The starting design was a 71-residue minibinder that laid two helices against a CoA-binding domain-containing protein. The structures and outcomes that follow come from a structural model, so they are plausible predictions that no experiment has checked.

Target sequence: MKNTVIIGATTNTSRYAYIAAEMLFENKIPFTPVGIKKGSVFGKEILDLNDKPIIDDVDTITLYIGPRHQPEWYDYLISLKPKRIIFNPGTENIDLAKLAQENNIETVNACTLVMISTKQY

Starting design: SEEEREFRRRLLEMLDRIVRAFERYERAGKSGGKRSRRLRREFMALMRRFFRMMERREAEMDRLEEEEDRQ

Backbone model:
């Protein structure tokens, strides 16, 4: 089971994070949306990233926040103990990737939409 | 809106092209032959094009949200 946390979730239908939530929902992949925007996506309330919500059994973090916004969240993201972090296009960050790898977390520079669509998720 | 529908249509079309290219490459196997290398190049070219499209769209959305926040 690939329990997924979306970092950067939004109700803006023109954002790739929204389309990722839609695709996870349609493929029956469990997910928890987390971000600074308010609202709900596909029946799930977006949890406030500033609250650093505790989420159990995280397999995958899929990142939709730019690298300049990532440093304040390094410790939180590592604390979720995911098996992997996916850096979607425009979110690549060598510093976070190295920190994740030091904590036995796989890192992937990829696109979640493509991974789901090619059955590599 | 009509722009949002067109964007979504283009996105799904591009994903379909990527999936088809990936499947052709997968069927060729990892033999390292000329056909396999050509199919990998074609797949990777589509992936690069798609990634650039994503980056441009996200940058555009960031600009619009920044303007919205200032109002």
């Amino acid at each position: 089971m690939k329990n997924t946390v979306i970092i950067g979730a939004t109700t803006n239908t023109s954002r790739y994070a929204y389309i990722a939530a839609e695709m996870l929902f349609e493929n029956k992949i469990p997910f928890t949306p987390v971000g600074i925007k308010k609202g709900s996506v596909f029946g799930k309330e977006i949890l406030d990233l500033n609250d650093k919500p505790i989420i159990d059994d995280v397999d995958t973090i899929t990142l939709y926040i730019g690298p300049r916004h990532q440093p304040e969240w390094y410790d939180y993201l590592i604390s979720l103990k995911p098996k992997r972090i996916i850096f979607n296009p425009g979110t690549e960050n060598i510093d976070l990737a190295k920190l994740a790898q030091e904590n036995n977390i796989e890192t992937v520079n990829a696109c979640t939409l493509v991974m789901i669509s090619t059955k590599q998720y | 809106s009509e722009e949002e529908r067109e964007f979504r249509r283009r996105l799904l079309e591009m994903l379909d092209r990527i999936v088809r290219a990936f499947e052709r490459y997968e069927r060729a196997g990892k033999s390292g032959g000329k056909r396999s290398r050509r199919l990998r190049r074609e797949f990777m070219a589509l992936m690069r094009r798609f990634f650039r499209m994503m980056e441009r769209r996200e940058a555009e959305m960031d600009r619009l949200e920044e303007e919205e926040d200032r109002q």

On the binder's first helix, Phe7, Leu11, Leu15, Ile18, Val19 and Phe22 formed a hydrophobic stripe that ran from the target's Tyr16 and Ile19, across Leu113 and Val114, to Ser117, Thr118 and Gln120. The binder's Glu4 hydrogen-bonded to target Ser14, and its Arg8 paired with target Glu22.

On the second helix, Met47 and Phe50 covered target Val114, while Phe51, Met54 and Glu55 gathered around target Pro89. Farther along, the binder's Arg57, Glu58, Met61, Asp62 and Glu65 met the target's Ser14, Arg15 and Tyr16. Each trial edited the parent sequence, meaning the best design up to that point.

Trial 1 combined p.Phe22Tyr with p.Phe51Ala and ranked about level with the parent sequence. Tyr22 rested against target Thr118 and Gln120 just as phenylalanine had. Ala51 still reached target Pro89 but gave up Ala110 and Cys111. The binder's Phe50 picked up Cys111, which may have offset the missing ring. The parent sequence was kept.

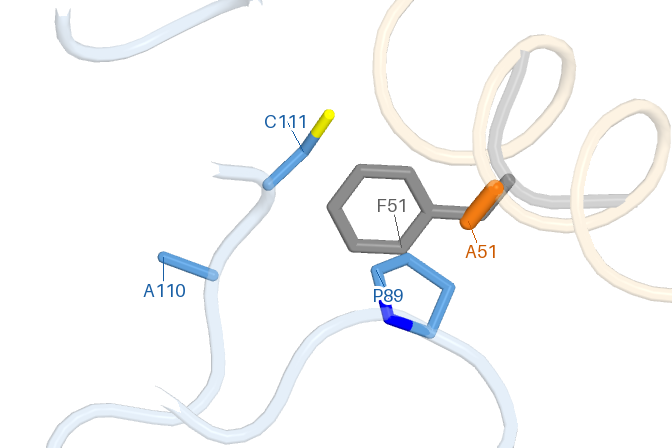
The p.Phe51Ala edit beside target Pro89, Ala110 and Cys111, with the old side chain gray, the new one orange and target residues blue. Throughout, dashed lines are the polar contacts of just the one model drawn; the discussion ignores those that don't recur across predictions.

Trial 2, p.Met47Arg with p.Glu58Thr, also left the ranking essentially unchanged. Arg47 abandoned target Val114 and only grazed Asn109 and Ala110. Glu58 had formed a salt bridge with target Arg15 and a hydrogen bond to the Tyr16 backbone, whereas the short, neutral Thr58 merely brushed both residues. The binder's Leu11 also lost target Leu113. The contacts do not explain why these losses cost so little, and neither edit was retained.

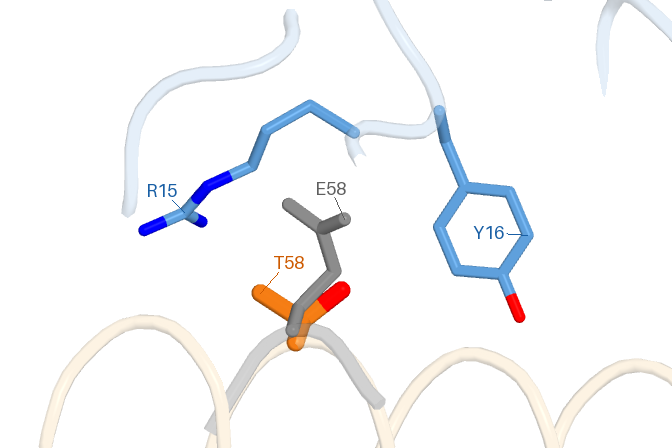
The p.Glu58Thr edit with target Arg15 and Tyr16.

In trial 3, p.Leu11Gly and p.Arg57Phe together ranked worse. Leu11 had nestled among target Tyr16, Ile19 and Leu113, but glycine, which has no side chain and tends to destabilize helices, scarcely reached Tyr16. Phe57 lay against target Ser14 and Tyr16 without arginine's hydrogen bond to Ser14. The binder's Glu4 and Phe7 lost their contacts too. An emptied hydrophobic site is a plausible cause, though either edit could have contributed.

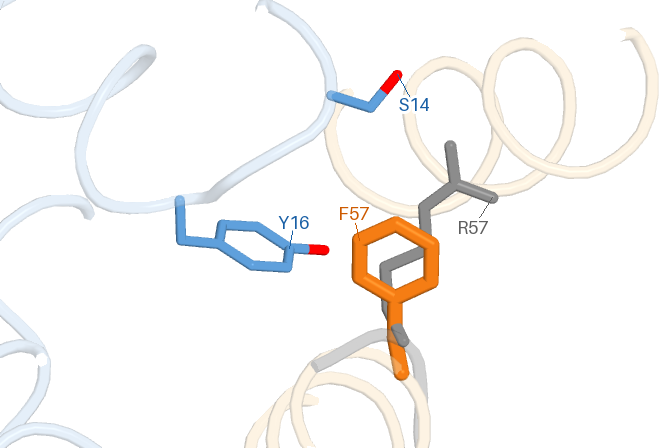
The p.Arg57Phe edit with target Ser14 and Tyr16.

Trial 4 introduced p.Phe22Asn and p.Glu58Tyr, and the design ranked far lower. Asn22 kept target Thr118 but not Gln120. Tyr58 left target Arg15 and Tyr16 for Tyr64, Gly66, Gly90 and Thr91, hydrogen-bonding to the Gly66 backbone. Although new contacts appeared, the binder's Leu11 lost target Ile19 and Leu113, and its Ile18 lost Val114. The bulky ring may have shifted the binder off its hydrophobic seat, but its effect cannot be separated from that of Asn22.

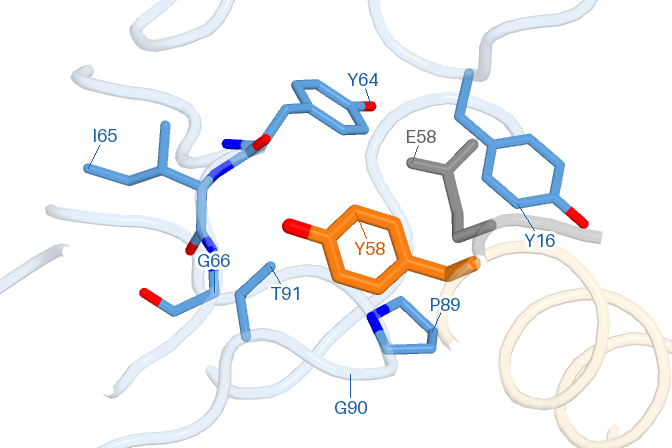
The p.Glu58Tyr edit among target Tyr16, Tyr64, Gly66, Gly90 and Thr91.

Trial 5 paired p.Leu11Ile with p.Met54Arg and ranked much worse than the parent sequence. Ile11 held target Tyr16 and Ile19 but missed Leu113. Arg54 stayed against target Tyr16 and Pro89 and added a hydrogen bond to the Pro89 backbone, while losing Cys111. The binder's Arg57 also came away from Tyr16. Placing a long, charged side chain between those two rings may have been costly, and the β-branched isoleucine may have fitted its helix less well than leucine.

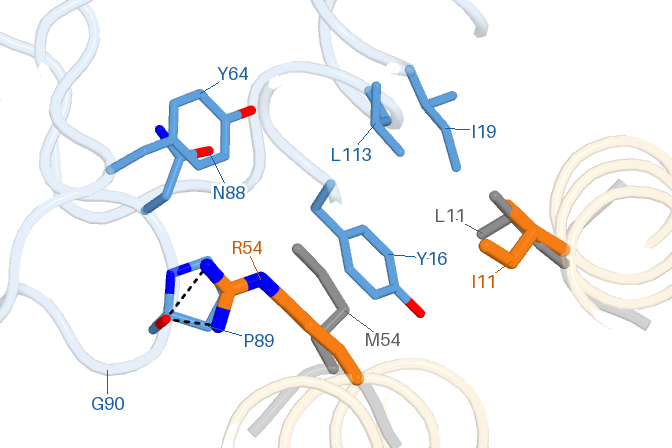
The p.Met54Arg and p.Leu11Ile edits with target Tyr16, Ile19, Pro89 and Leu113.

With p.Glu4Thr and p.Phe51Met, trial 6 ranked much like the parent sequence, which stayed in place. Thr4 preserved the hydrogen bond to target Ser14, as its hydroxyl group allows. Met51 covered target Pro89 and Ala110, though no longer Cys111. Elsewhere, the binder's Phe7 gained Ser14 and its Glu58 lost the hydrogen bond to the Tyr16 backbone. Both replacements seemed to do roughly the job of the originals.

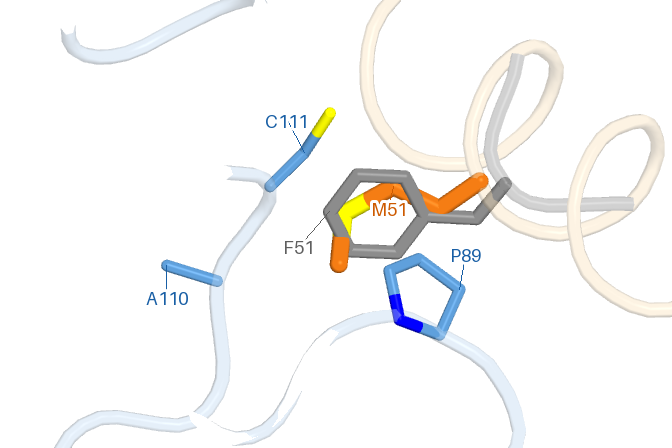
The p.Phe51Met edit with target Pro89, Ala110 and Cys111.

Trial 7 brought together p.Glu58Asp and p.Met61Phe and ranked far worse. Asp58, one carbon shorter than glutamate, kept the salt bridge to target Arg15 and the contact with Tyr16, but lost the backbone hydrogen bond. Phe61 touched target Ser14 as well as Arg15. The missing bond is a poor explanation, since trials 2 and 6 lost it harmlessly. Aspartate's weak helix preference or a rigid ring crowding the target loop might matter, but the contacts leave so large a drop unexplained.

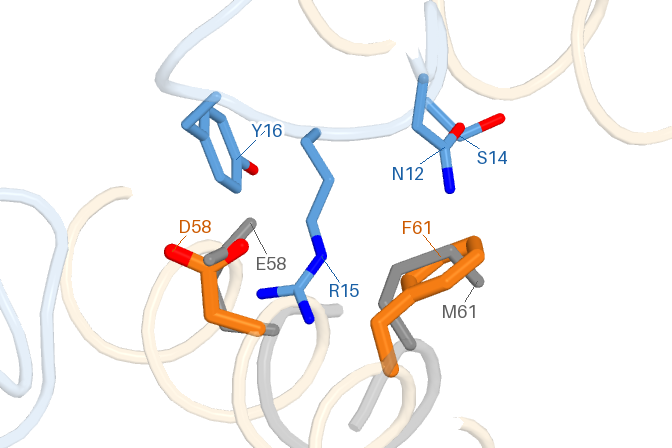
The p.Met61Phe and p.Glu58Asp edits with target Asn12, Ser14, Arg15 and Tyr16.

Trial 8 tested p.Phe22Tyr alone, with no appreciable change in rank. The ring again lay on target Thr118 and Gln120, and the added hydroxyl found no hydrogen-bond partner on the target. The starting design remained the parent sequence.

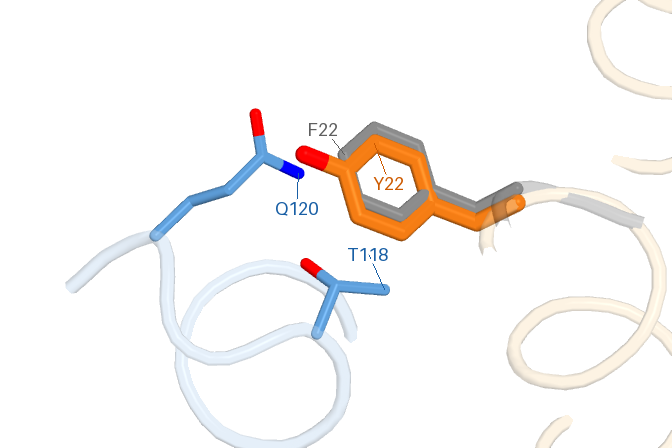
The p.Phe22Tyr edit with target Thr118 and Gln120.

Trial 9 made the single edit p.Glu55Ile, which ranked better. Glu55 had leaned on target Pro89 while holding its negative charge close to target Glu92. Ile55 removed that pairing of like charges and spread across both Pro89 and Gly90, although the binder's Phe51 lost Ala110. Relief of repulsion and a nonpolar cover for this loop probably both helped. Because the edit stood alone, the gain belongs to it, and this design became the parent sequence.

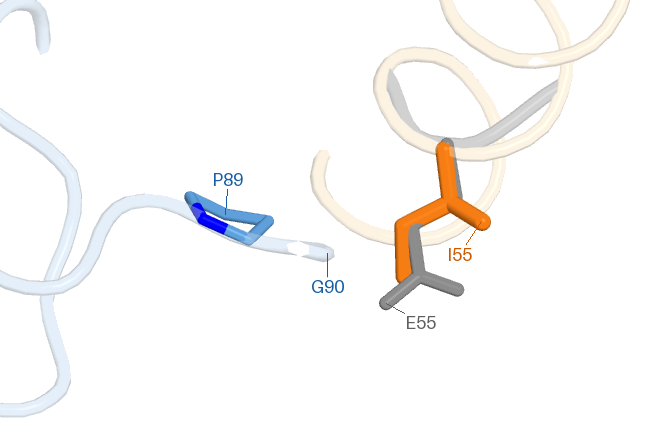
The p.Glu55Ile edit with target Pro89 and Gly90.

Trial 10 added p.Met54Gln and p.Arg57Gln and ranked higher than its parent sequence. Gln54 kept methionine's contacts with target Tyr16 and Pro89, while the binder's Phe50 took over Cys111. Gln57 stayed against Tyr16 and hydrogen-bonded to the backbone of target Ser14. The binder's Glu58 gained a backbone hydrogen bond with Arg15, and Phe7 reached Ser14 as Glu4 let go of it.

Glutamine is neutral and close to methionine in size, which may be why it was accommodated at position 54 when the arginine design of trial 5 fared badly. Removing the positive charge at 57 could also have eased the approach to target Arg15. Neither edit can be credited separately, and both were carried forward with Ile55.

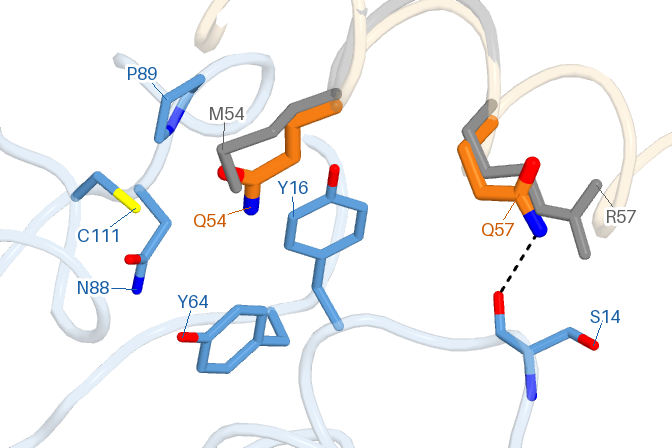
The p.Met54Gln and p.Arg57Gln edits with target Ser14, Tyr16, Pro89 and Cys111.

Trial 11, p.Phe22His with p.Phe51Ala, ranked on a par with the new parent sequence. His22 touched target Thr118 but not Gln120, and Ala51 kept Pro89 but not Cys111. The binder's Glu58 lost its recently gained backbone bond with Arg15. Neither phenylalanine appeared essential, yet the replacements offered no advantage and were dropped.

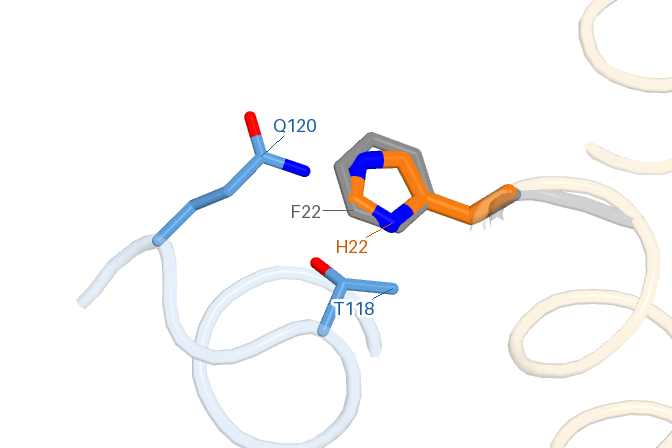
The p.Phe22His edit with target Thr118 and Gln120.

In trial 12, p.Leu11Met and p.Phe51Ala made no real difference to the ranking. Met11 contacted target Tyr16 and Ile19 without Leu113, the binder's Phe7 extended to Ile19, and Ala51 again touched only Pro89. Ile11 had reached the same target residues in trial 5, so losing Leu113 is unlikely to explain that earlier fall by itself. A flexible hydrophobic side chain evidently could stand in for leucine, though the parent sequence was kept.

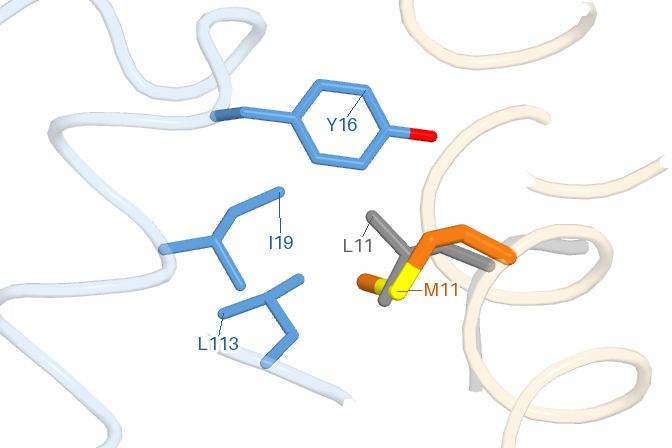
The p.Leu11Met edit with target Tyr16, Ile19 and Leu113.

Trial 13 isolated p.Phe22His and ranked about the same. Histidine stayed against target Thr118 and replaced phenylalanine's nonpolar contact with Gln120 by a hydrogen bond. At the rim of an interface, such a bond competes with water, which may be why it brought no gain.

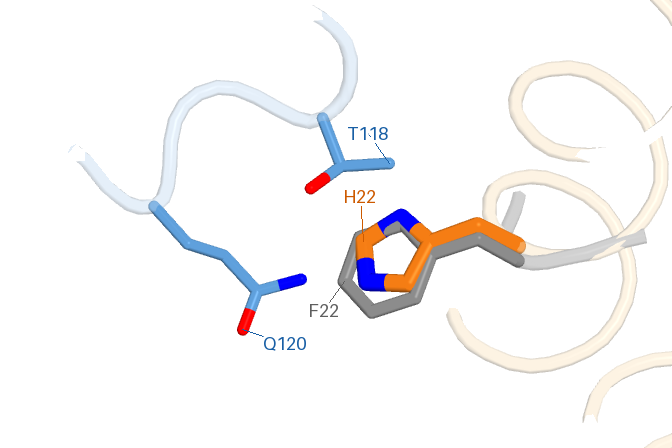
The p.Phe22His edit with target Thr118 and Gln120.

When trial 14 joined p.Phe22His to p.Ser36Ala, the ranking again held steady. His22 repeated its contact with target Thr118 and its hydrogen bond to Gln120. Position 36, on the binder's second helix, had no lasting contact with the target as either serine or alanine. Any benefit from alanine's preference for helices did not show, and neither edit was adopted.

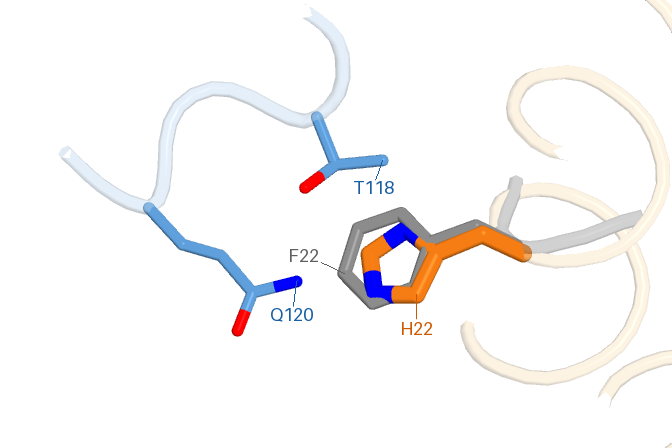
The p.Phe22His edit, here made alongside p.Ser36Ala, with target Thr118 and Gln120.

Trial 15 applied p.Phe51Ala by itself and roughly matched the parent sequence. Ala51 retained target Pro89 and lost Cys111, the binder's Phe50 gained Leu113, and Glu58 again lost its backbone bond with Arg15. The large ring at 51 thus seemed dispensable, although removing it earned nothing and the parent sequence stood.

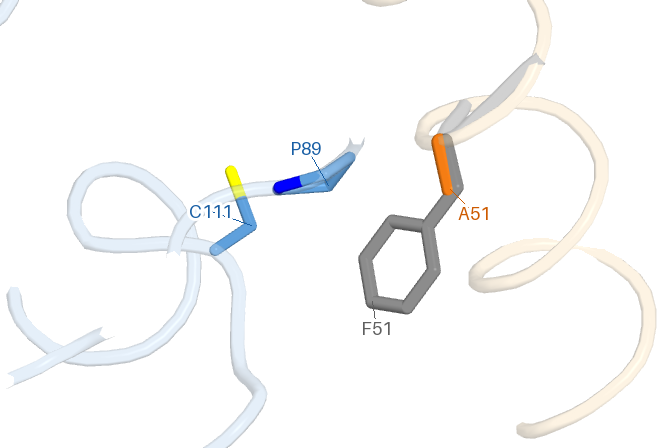
The p.Phe51Ala edit with target Pro89 and Cys111.

Trial 16 combined p.Phe51Leu with p.Glu65Leu and ranked lower. Leu51 touched only target Pro89, as the tolerated alanine had. Glu65 had formed salt bridges with target Arg15 and Lys37, whereas Leu65 made no stable contact. The first helix also shifted, with Glu4 and Arg8 finding hydrogen bonds to target Asn12 and Thr13 while Leu11 lost Leu113 and Ile18 lost Val114. The missing charge at 65 is the likelier cause, though it was not tested alone.

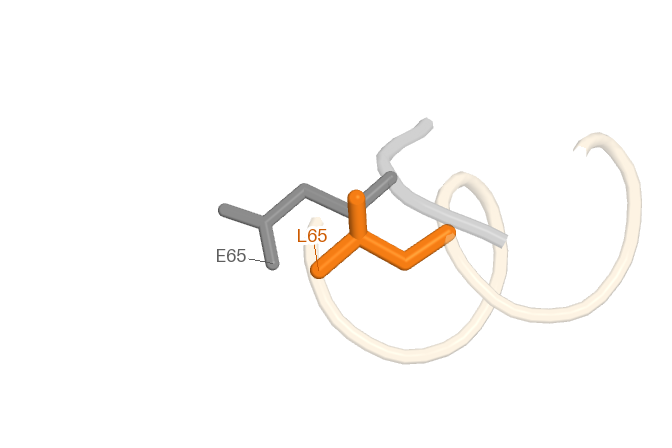
The p.Glu65Leu edit, with the old binder laid onto the new pose and no target residue near enough to be drawn.

The best design overall was that of trial 10, carrying p.Met54Gln, p.Glu55Ile and p.Arg57Gln. It ranked better than the starting design, and its interface was predicted with confidence.

Final design: SEEEREFRRRLLEMLDRIVRAFERYERAGKSGGKRSRRLRREFMALMRRFFRMQIRQEAEMDRLEEEEDRQ

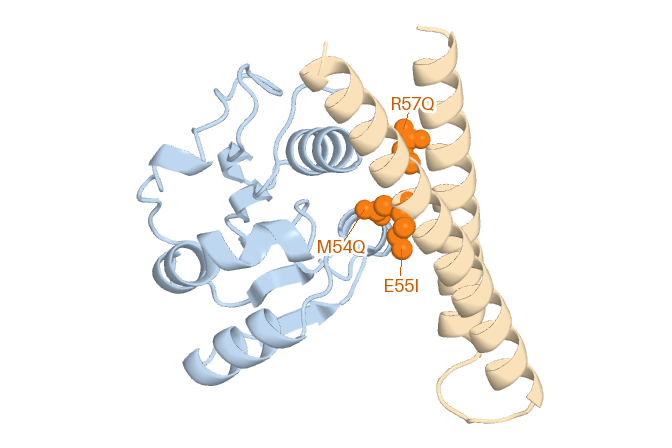
The whole final complex, with the target pale blue, the binder pale orange and the side chains that differ from the start as orange spheres.

Against this target, the predictions favored a hydrophobic core in which binder positions 7, 11, 15, 18 and 50 covered the target's Tyr16, Ile19, Leu113 and Val114, with leucine or methionine at 11. The clearest preference was for isoleucine over glutamate at binder position 55, facing target Pro89 and Gly90 near the acidic Glu92. Neutral glutamines at 54 and 57 were favored as a pair around target Tyr16. The best design also kept acidic residues at 58, 62, 65 and 66 opposite the target's Arg15, Lys37 and Arg68, although threonine was tolerated at 58. Binder position 22 accepted phenylalanine, tyrosine or histidine, and 51 could shrink to alanine.

The predictions disfavored designs with glycine or isoleucine at 11, asparagine at 22, arginine at 54, phenylalanine at 57 or 61, tyrosine or aspartate at 58, or leucines at 51 and 65. Each of those warnings came from paired edits, so they mark substitutions to approach with caution, with the individual blame unresolved.